Student: This site mixes exposed hydrophobic side chains, open loop backbone and acidic groups, so a binder has to cover greasy surface while satisfying the polar atoms beside it. It belongs to a DUF7661 domain-containing protein from Oxalobacteraceae, and the binder is an antibody Fv.

The target sequence: MNTLRFKVFGRLVAISGKPGAWQAFYPGSDGTRRPAGFVIPADITEDGLAEYLADLFHEDATPRRNTVELLVSGGRTS

The starting heavy-chain and light-chain sequences: VH: QITLKESGPTLVKPTQTLTLTCTFSGFSENPDPIRASWIRQPPGKALEWLALILTRFYSRNNPSLKSRLTVTKDTSKNQVVLTMTNMDPVDTATYYCARIEYFGSFDYWGQGTLVTVSS VL: DIQMTQSPSSLSTSVGDRVTITCRASQGISSFLAWYQQKPGKAPKLLIYEASSLQSGVASRFSGSGSGTDFTFTISSLQPEDVATYFCQQGYSSSKTFGQGTKLEIK

Backbone model:
Amino acid sequence: MNTLRFKVFGRLVAISGKPGAWQAFYPGSDGTRRPAGFVIPADITEDGLAEYLADLFHEDATPRRNTVELLVSGGRTS
Amino acid sequence: QITLKESGPTLVKPTQTLTLTCTFSGFSENPDPIRASWIRQPPGKALEWLALILTRFYSRNNPSLKSRLTVTKDTSKNQVVLTMTNMDPVDTATYYCARIEYFGSFDYWGQGTLVTVSS
Amino acid sequence: DIQMTQSPSSLSTSVGDRVTITCRASQGISSFLAWYQQKPGKAPKLLIYEASSLQSGVASRFSGSGSGTDFTFTISSLQPEDVATYFCQQGYSSSKTFGQGTKLEIK
């Protein structure tokens, strides 16, 4: 069971589980994390997560923070 | 705490198009993106789910009504909009917007708005 | 569509009594079942989500159980303020559906 970490226009989002059972979290800099309240529908595949998050958070995009990036697994700290 | 409120006309004539707006408000630190479903209840009858929208490009309509329904999201205004075409007296109901959560339930509801469809 | 059938359709009982309402799904919905309370002229209020999880701020006398197709909602000791109509709702499929409701009254 892998946790995928995304940088969504500068915001850190962690997603664990599988299609149909995705769970989302906002990781804190101190190692804690808060469950995210948004919904990931069952039909979103792992490969579709970045596009879904880009659409979901589209208003967070700025000229300097305009990407959604899957971070390298194995946990580089931000 | 978030608050949802429906607005729009309360009386429409048969064949007209209904447009309802759900406005999110409330004090929140770093709020999650808005998301909603529209649900209606004819007087004295069961609740009927109409549609949901999660992102600008992810929405689903009740298949029995899908050609009549359009749901859109204006995140800059914290609004979700339902458009329902070709209204008929059988569509008379209280219309609610509600926030969908992870398990597919609705944890916050607006107060509802009664829409009467009559000549 | 997944049809949700509630039983009974109405119930009249006394303060302090245990109340049980059942809900049956026409196909398996895992534990994606919610229970709502609705008072006249008001929007529904979520009481139970995920079949058995109590929503924040909801009194502990309310509970739910079940999985698959058969679900039960219980009020352990009925209070006067519990007079309302109660609905189940499945969140499993993309097209959400509600039970027809159970009207609860006090004798």

Tutor: All structures and binding outcomes here come from computation, not measurement. Numbering runs sequentially along each chain rather than by an antibody scheme. Each step modifies the parent sequence, meaning the best design so far.

Student: Heavy-chain Arg56 forms a salt bridge with target Asp55 and rests against His58. Heavy-chain Tyr58 covers target Pro41, Asp43, Ile44 and Tyr52, hydrogen-bonding to Asp43. What happens with lysine in place of Arg56 and leucine in place of Tyr58?

Tutor: Computed binding goes down, and no reliable pose emerges. Lysine keeps the charge but lacks arginine's broad hydrogen-bonding head, while leucine lacks tyrosine's ring and hydroxyl. Either loss could be responsible.

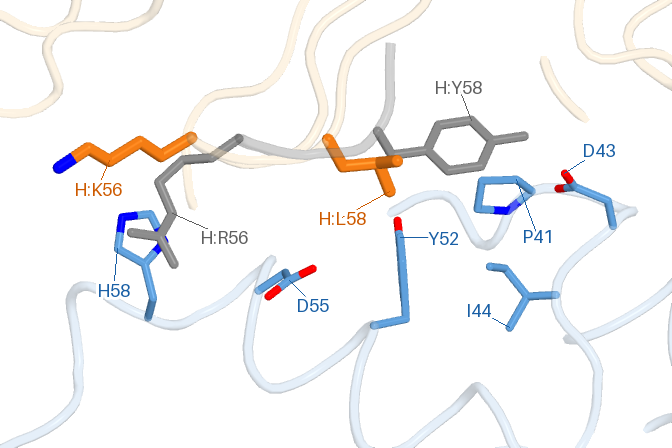
Heavy-chain leucine in place of Tyr58 and lysine in place of Arg56, with old side chains gray, new ones orange, and target Pro41, Asp43, Ile44, Tyr52, Asp55 and His58 blue. These views use one predicted model apiece and draw its polar contacts as dashes; some don't hold up in repeat predictions, and the text doesn't count them.

Student: Heavy-chain Phe57 lies against target Asp55 and hydrogen-bonds to it through the backbone. What about histidine in its place?

Tutor: Computed binding goes up, and this becomes the parent sequence. Histidine keeps both interactions and adds a side-chain hydrogen bond to Asp55. A polar ring probably suits the carboxylate better than a hydrocarbon ring does.

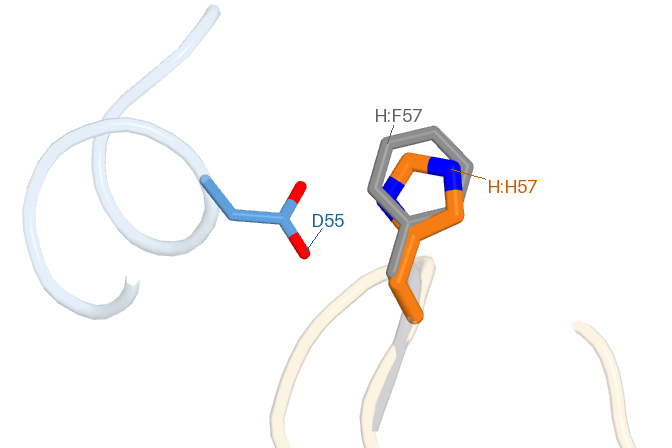
Histidine in place of heavy-chain Phe57, with target Asp55.

Student: And histidine in place of heavy-chain Arg56, the salt-bridge partner of that same aspartate?

Tutor: That is far inferior by the score, and its placement is uncertain. Histidine is shorter and mostly neutral, so it likely cannot maintain the charge pair.

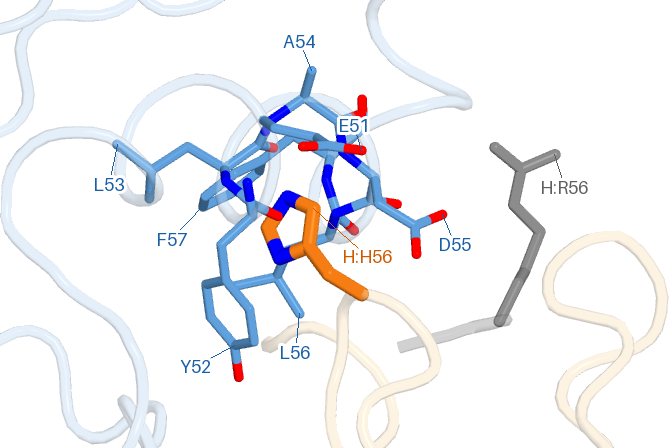
Histidine in place of heavy-chain Arg56, overlaid on the parent pose, with target Glu51 through Phe57.

Student: Heavy-chain Pro33, in CDR-H1, sits against target Leu56 and Phe57. How does leucine fare in its place?

Tutor: Computed binding goes down sharply, leaving no trustworthy pose. Both residues are nonpolar, so proline's compact shape or its restraint on the loop may be what matters.

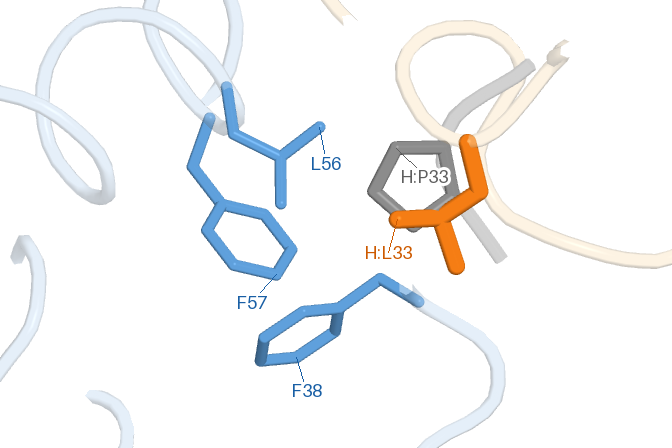
Leucine in place of heavy-chain Pro33, with target Phe38, Leu56 and Phe57.

Student: What about threonine in place of heavy-chain Leu54, which contacts target Val39 and Pro41 from CDR-H2?

Tutor: The variant is inferior by the score, and its contacts cannot be assigned with confidence. A short, partly polar side chain is plausibly a poorer cover for this hydrophobic patch.

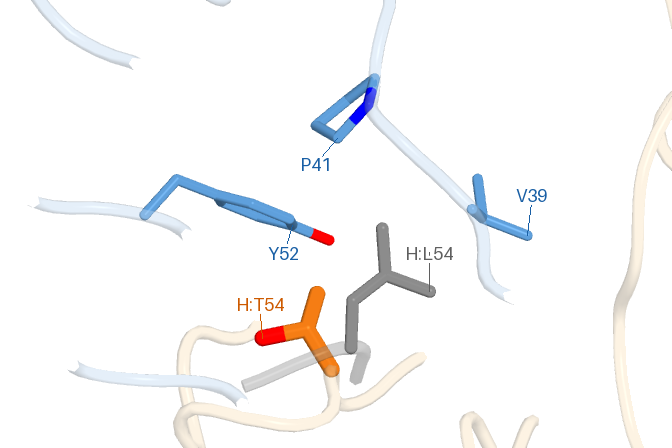
Threonine in place of heavy-chain Leu54, overlaid on the parent pose, with target Val39, Pro41 and Tyr52.

Student: Heavy-chain Pro31 grazes target Arg11, while heavy-chain Arg35 hydrogen-bonds to the target's Gly37 backbone and leans on Phe38. What follows from threonine in place of Pro31 and valine in place of Arg35?

Tutor: Computed binding goes down a long way, with no dependable pose. A looser loop or the loss of arginine's hydrogen bond could explain it, but this step cannot separate them.

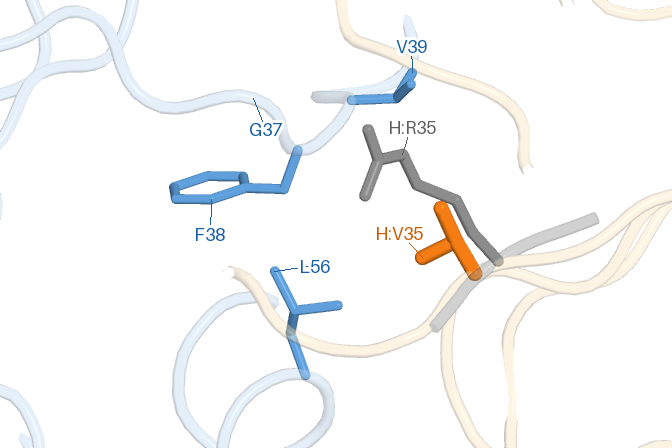
Valine in place of heavy-chain Arg35, with target Gly37, Phe38, Val39 and Leu56.

Student: Suppose histidine in place of heavy-chain Arg56, the partner of target Asp55, comes with valine in place of heavy-chain Ile100, which just reaches target Val39?

Tutor: The pair is far inferior by the score, and its pose is unresolved. That histidine is already very costly alone, so little can be inferred about the valine.

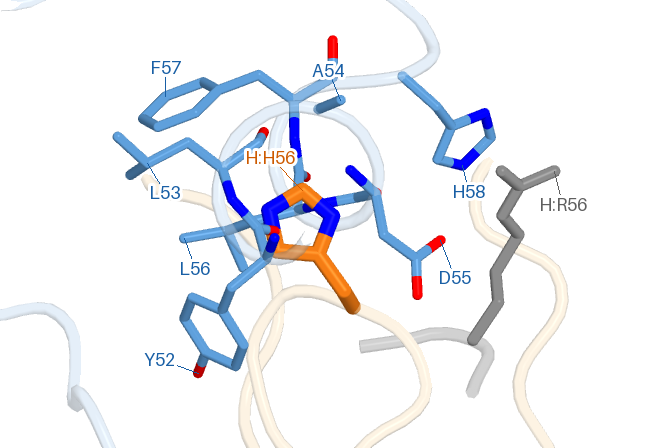
Histidine in place of heavy-chain Arg56, overlaid on the parent pose, with target Tyr52 through His58.

Student: Heavy-chain Arg56 also lies against target His58. What does phenylalanine do in its place?

Tutor: Computed binding goes down steeply, again without a reliable pose. A neutral ring cannot form the salt bridge to target Asp55, which suggests that bulk is no replacement for arginine's charge and reach.

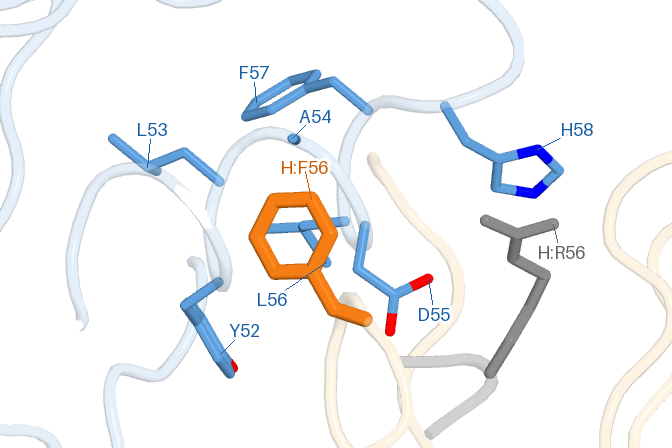
Phenylalanine in place of heavy-chain Arg56, overlaid on the parent pose, with target Tyr52 through His58.

Student: How about glutamine in place of heavy-chain Arg35, which meets the target's Gly37 backbone and Phe38?

Tutor: It is far superior by the score and becomes the parent sequence. Glutamine trades the Gry-free loop contact described earlier for a wider network: in the target, it no longer bonds to Gly37, but hydrogen-bonds to the Val39 backbone and Tyr52 while nestling against Phe38, Val39 and Leu56. A neutral amide probably satisfies these polar groups without the cost of burying a charge among hydrophobic residues.

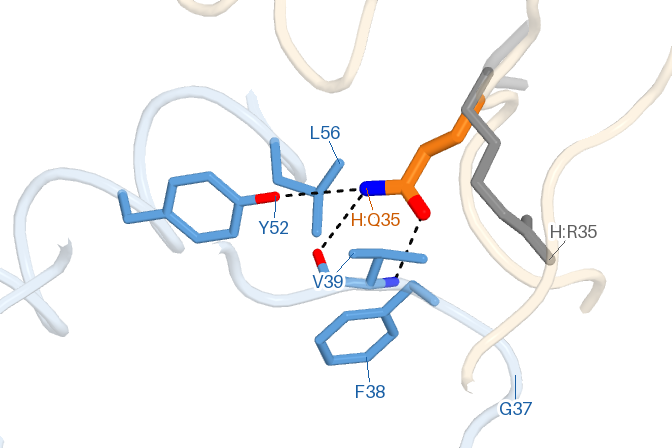
Glutamine in place of heavy-chain Arg35, with target Gly37, Phe38, Val39, Tyr52 and Leu56.

Student: Heavy-chain Arg60 forms a salt bridge with target Asp43. What happens with asparagine in its place?

Tutor: Computed binding is about level, so the parent sequence stays. Asparagine makes no lasting target contact. The bridge apparently adds little, perhaps because water competes for both charges.

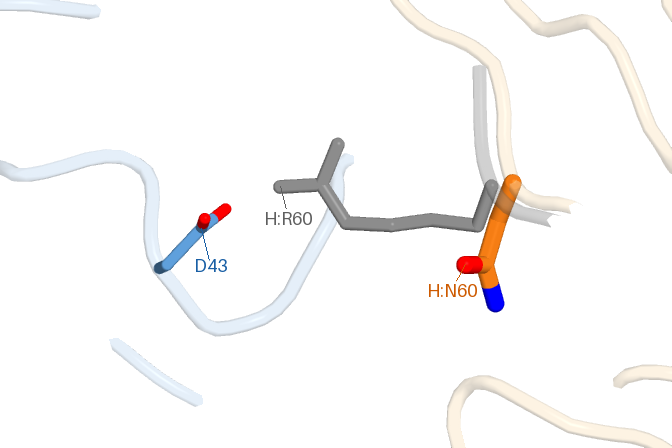
Asparagine in place of heavy-chain Arg60, with target Asp43.

Student: And valine in place of heavy-chain Leu54, over target Val39 and Pro41?

Tutor: Computed binding goes down. Valine keeps both contacts and adds target Tyr52, while heavy-chain Tyr102 gains target Gly37, so the contacts do not explain the result. Valine and threonine are both short and branch near the backbone, and leucine's shape may simply fit better.

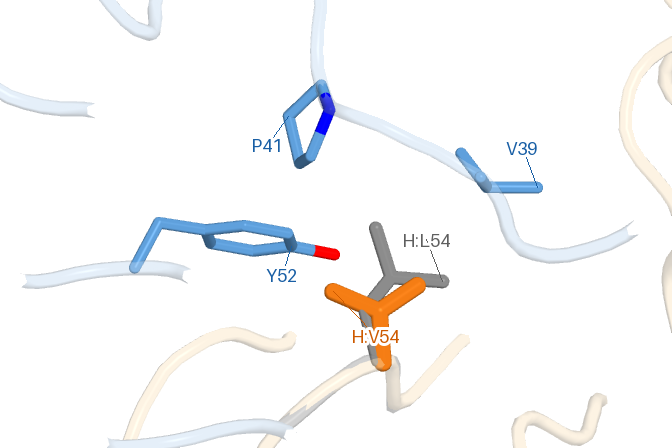
Valine in place of heavy-chain Leu54, with target Val39, Pro41 and Tyr52.

Student: In CDR-H3, heavy-chain Glu101 skims target Gly37 and Val39, and heavy-chain Gly104 has no consistent contact. What about glycine in place of Glu101 with tryptophan in place of Gly104?

Tutor: Computed binding goes up, and both substitutions enter the parent sequence. Tryptophan covers target Val39 and Pro41, while glycine brushes Val39. Heavy-chain Tyr102 gains target Pro35 but loses its hydrogen bond to the target's Trp22 backbone. Heavy-chain Pro33 and Gln35 lose packing against target Phe38 and Val39, respectively. Added hydrophobic cover may help, as may removing a nearby charge, but neither substitution is isolated.

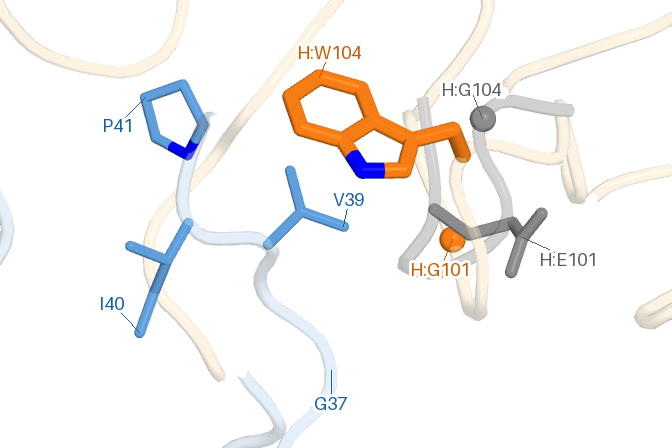
Heavy-chain tryptophan in place of Gly104 and glycine in place of Glu101, with target Gly37, Val39, Ile40 and Pro41.

Student: Heavy-chain Tyr102 now rests on target Pro35. How does isoleucine compare in its place?

Tutor: The two are roughly tied by the score, and tyrosine stays. Isoleucine only grazes target Ala36, Gly37 and Val39, and heavy-chain Ser76 loses its backbone hydrogen bond to target Glu59. The ring's contact seems dispensable.

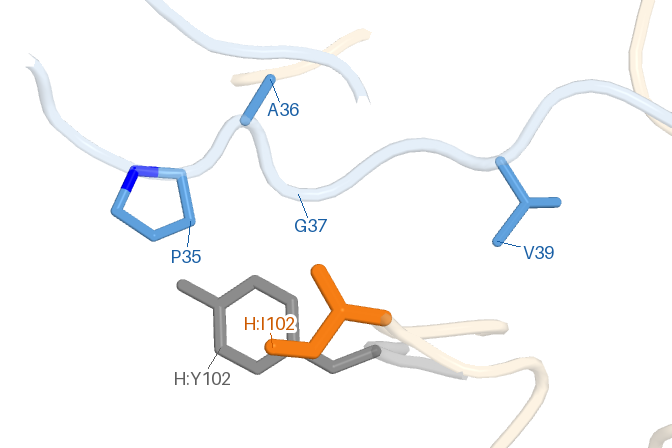
Isoleucine in place of heavy-chain Tyr102, with target Pro35, Ala36, Gly37 and Val39.

Student: Heavy-chain Phe103 lightly touches target Gln23, and heavy-chain Trp104 covers target Val39 and Pro41. What about alanine in place of Phe103 and phenylalanine in place of Trp104?

Tutor: Computed binding hardly moves, so neither is kept. Alanine has no stable contact, while the new phenylalanine covers the same target pair. A smaller aromatic ring appears sufficient, at least in this combination.

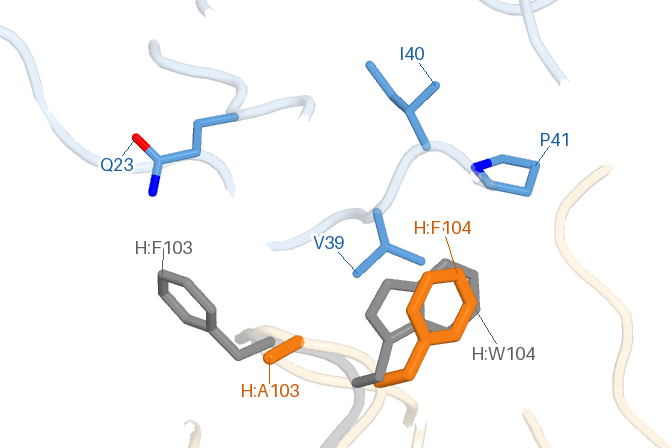
Heavy-chain phenylalanine in place of Trp104 and alanine in place of Phe103, with target Gln23, Val39, Ile40 and Pro41.

Student: Heavy-chain Gln35 hydrogen-bonds to target Val39 and Tyr52. Heavy-chain Thr55 sits against target Tyr52, Asp55 and Leu56, hydrogen-bonding to Asp55. What does valine in place of each do?

Tutor: The result is far inferior by the score, with no well-defined pose. Valine resembles threonine in shape, but its side chain cannot hydrogen-bond at either position. Unsatisfied polar groups are a likely cause, though each substitution's share is unknown.

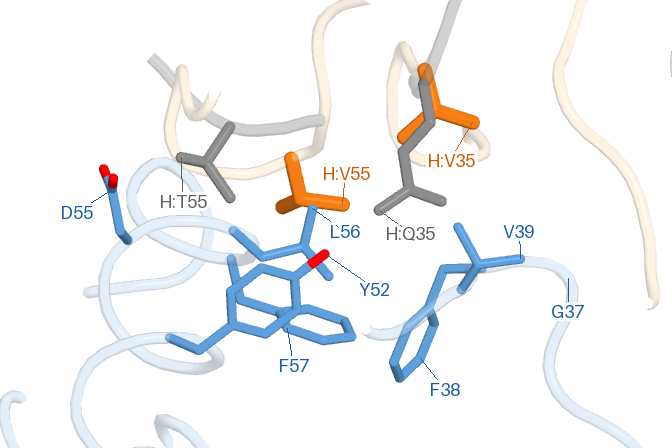
Valine in place of heavy-chain Gln35 and Thr55, overlaid on the parent pose, with target residues including Phe38, Val39, Tyr52, Asp55 and Leu56.

Student: Heavy-chain Asp32 lies against and hydrogen-bonds to target Tyr26 and the Gly37 backbone, while heavy-chain Pro31 skirts target Arg11. What about tryptophan in place of Pro31 and asparagine in place of Asp32?

Tutor: Computed binding is essentially unchanged, and the parent sequence stands. Tryptophan finds no steady partner. Asparagine keeps the bond to target Tyr26 and switches its backbone partner to Ala36, while heavy-chain Tyr102 gains target Gly37. Hydrogen bonding may matter more than charge here.

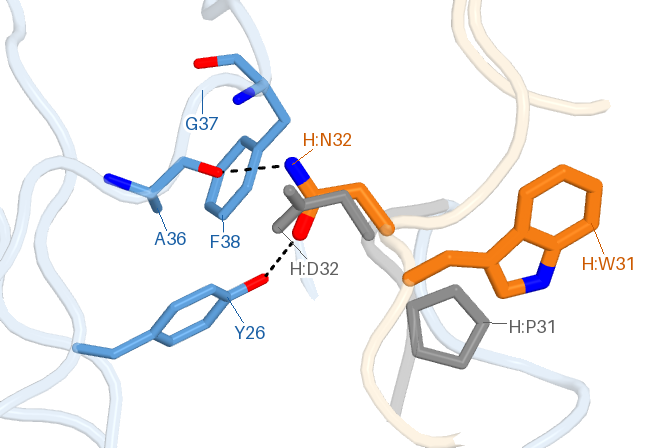
Heavy-chain asparagine in place of Asp32 and tryptophan in place of Pro31, with target Tyr26, Ala36, Gly37 and Phe38.

Student: What about arginine in place of heavy-chain Thr55, beside target Tyr52, Asp55 and Leu56?

Tutor: Computed binding goes down heavily, and the pose is uncertain. Despite the nearby acid, arginine is probably too large for the space that threonine occupies against the helix.

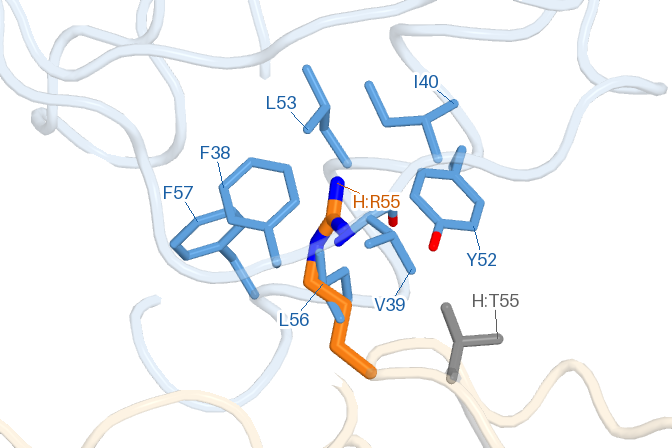
Arginine in place of heavy-chain Thr55, overlaid on the parent pose, with target residues including Phe38, Val39, Tyr52 and Leu56.

Student: Which design comes out best overall?

Tutor: The one whose heavy chain has glutamine in place of Arg35, histidine in place of Phe57, glycine in place of Glu101 and tryptophan in place of Gly104. It is far superior to the start by the score, and its interface is confidently predicted.

Its sequence: VH: QITLKESGPTLVKPTQTLTLTCTFSGFSENPDPIQASWIRQPPGKALEWLALILTRHYSRNNPSLKSRLTVTKDTSKNQVVLTMTNMDPVDTATYYCARIGYFWSFDYWGQGTLVTVSS VL: DIQMTQSPSSLSTSVGDRVTITCRASQGISSFLAWYQQKPGKAPKLLIYEASSLQSGVASRFSGSGSGTDFTFTISSLQPEDVATYFCQQGYSSSKTFGQGTKLEIK

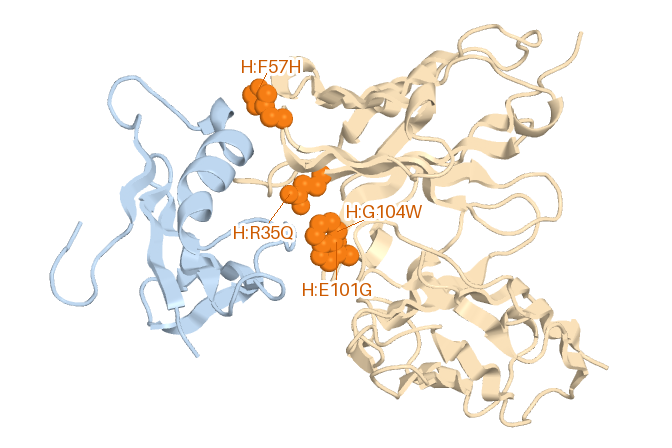
The whole final complex, with the target pale blue, the binder pale orange and side chains that differ from the start as orange spheres.

Student: So what does this target want from a binder?

Tutor: The predictions favor an interface carried by heavy-chain residues. Around target Asp55, they favor a small hydroxyl side chain at heavy-chain position 55, arginine at 56 and a polar ring at 57. Between the target's loop backbone and Tyr52, they favor the neutral amide of heavy-chain Gln35.

For hydrophobic cover, they favor heavy-chain Pro33 against target Leu56 and Phe57, and heavy-chain Leu54, probably with an aromatic ring at 104, over target Val39 and Pro41. Heavy-chain Asp32 and Tyr58 supply further modelled hydrogen bonds, though neither is varied alone, while heavy-chain positions 60 and 102 look tolerant.

In the heavy chain, the predictions argue against neutral rings at 56, arginine at 35 or 55, leucine at 33, threonine or valine at 54, and removing the polar groups of 35 and 55 together.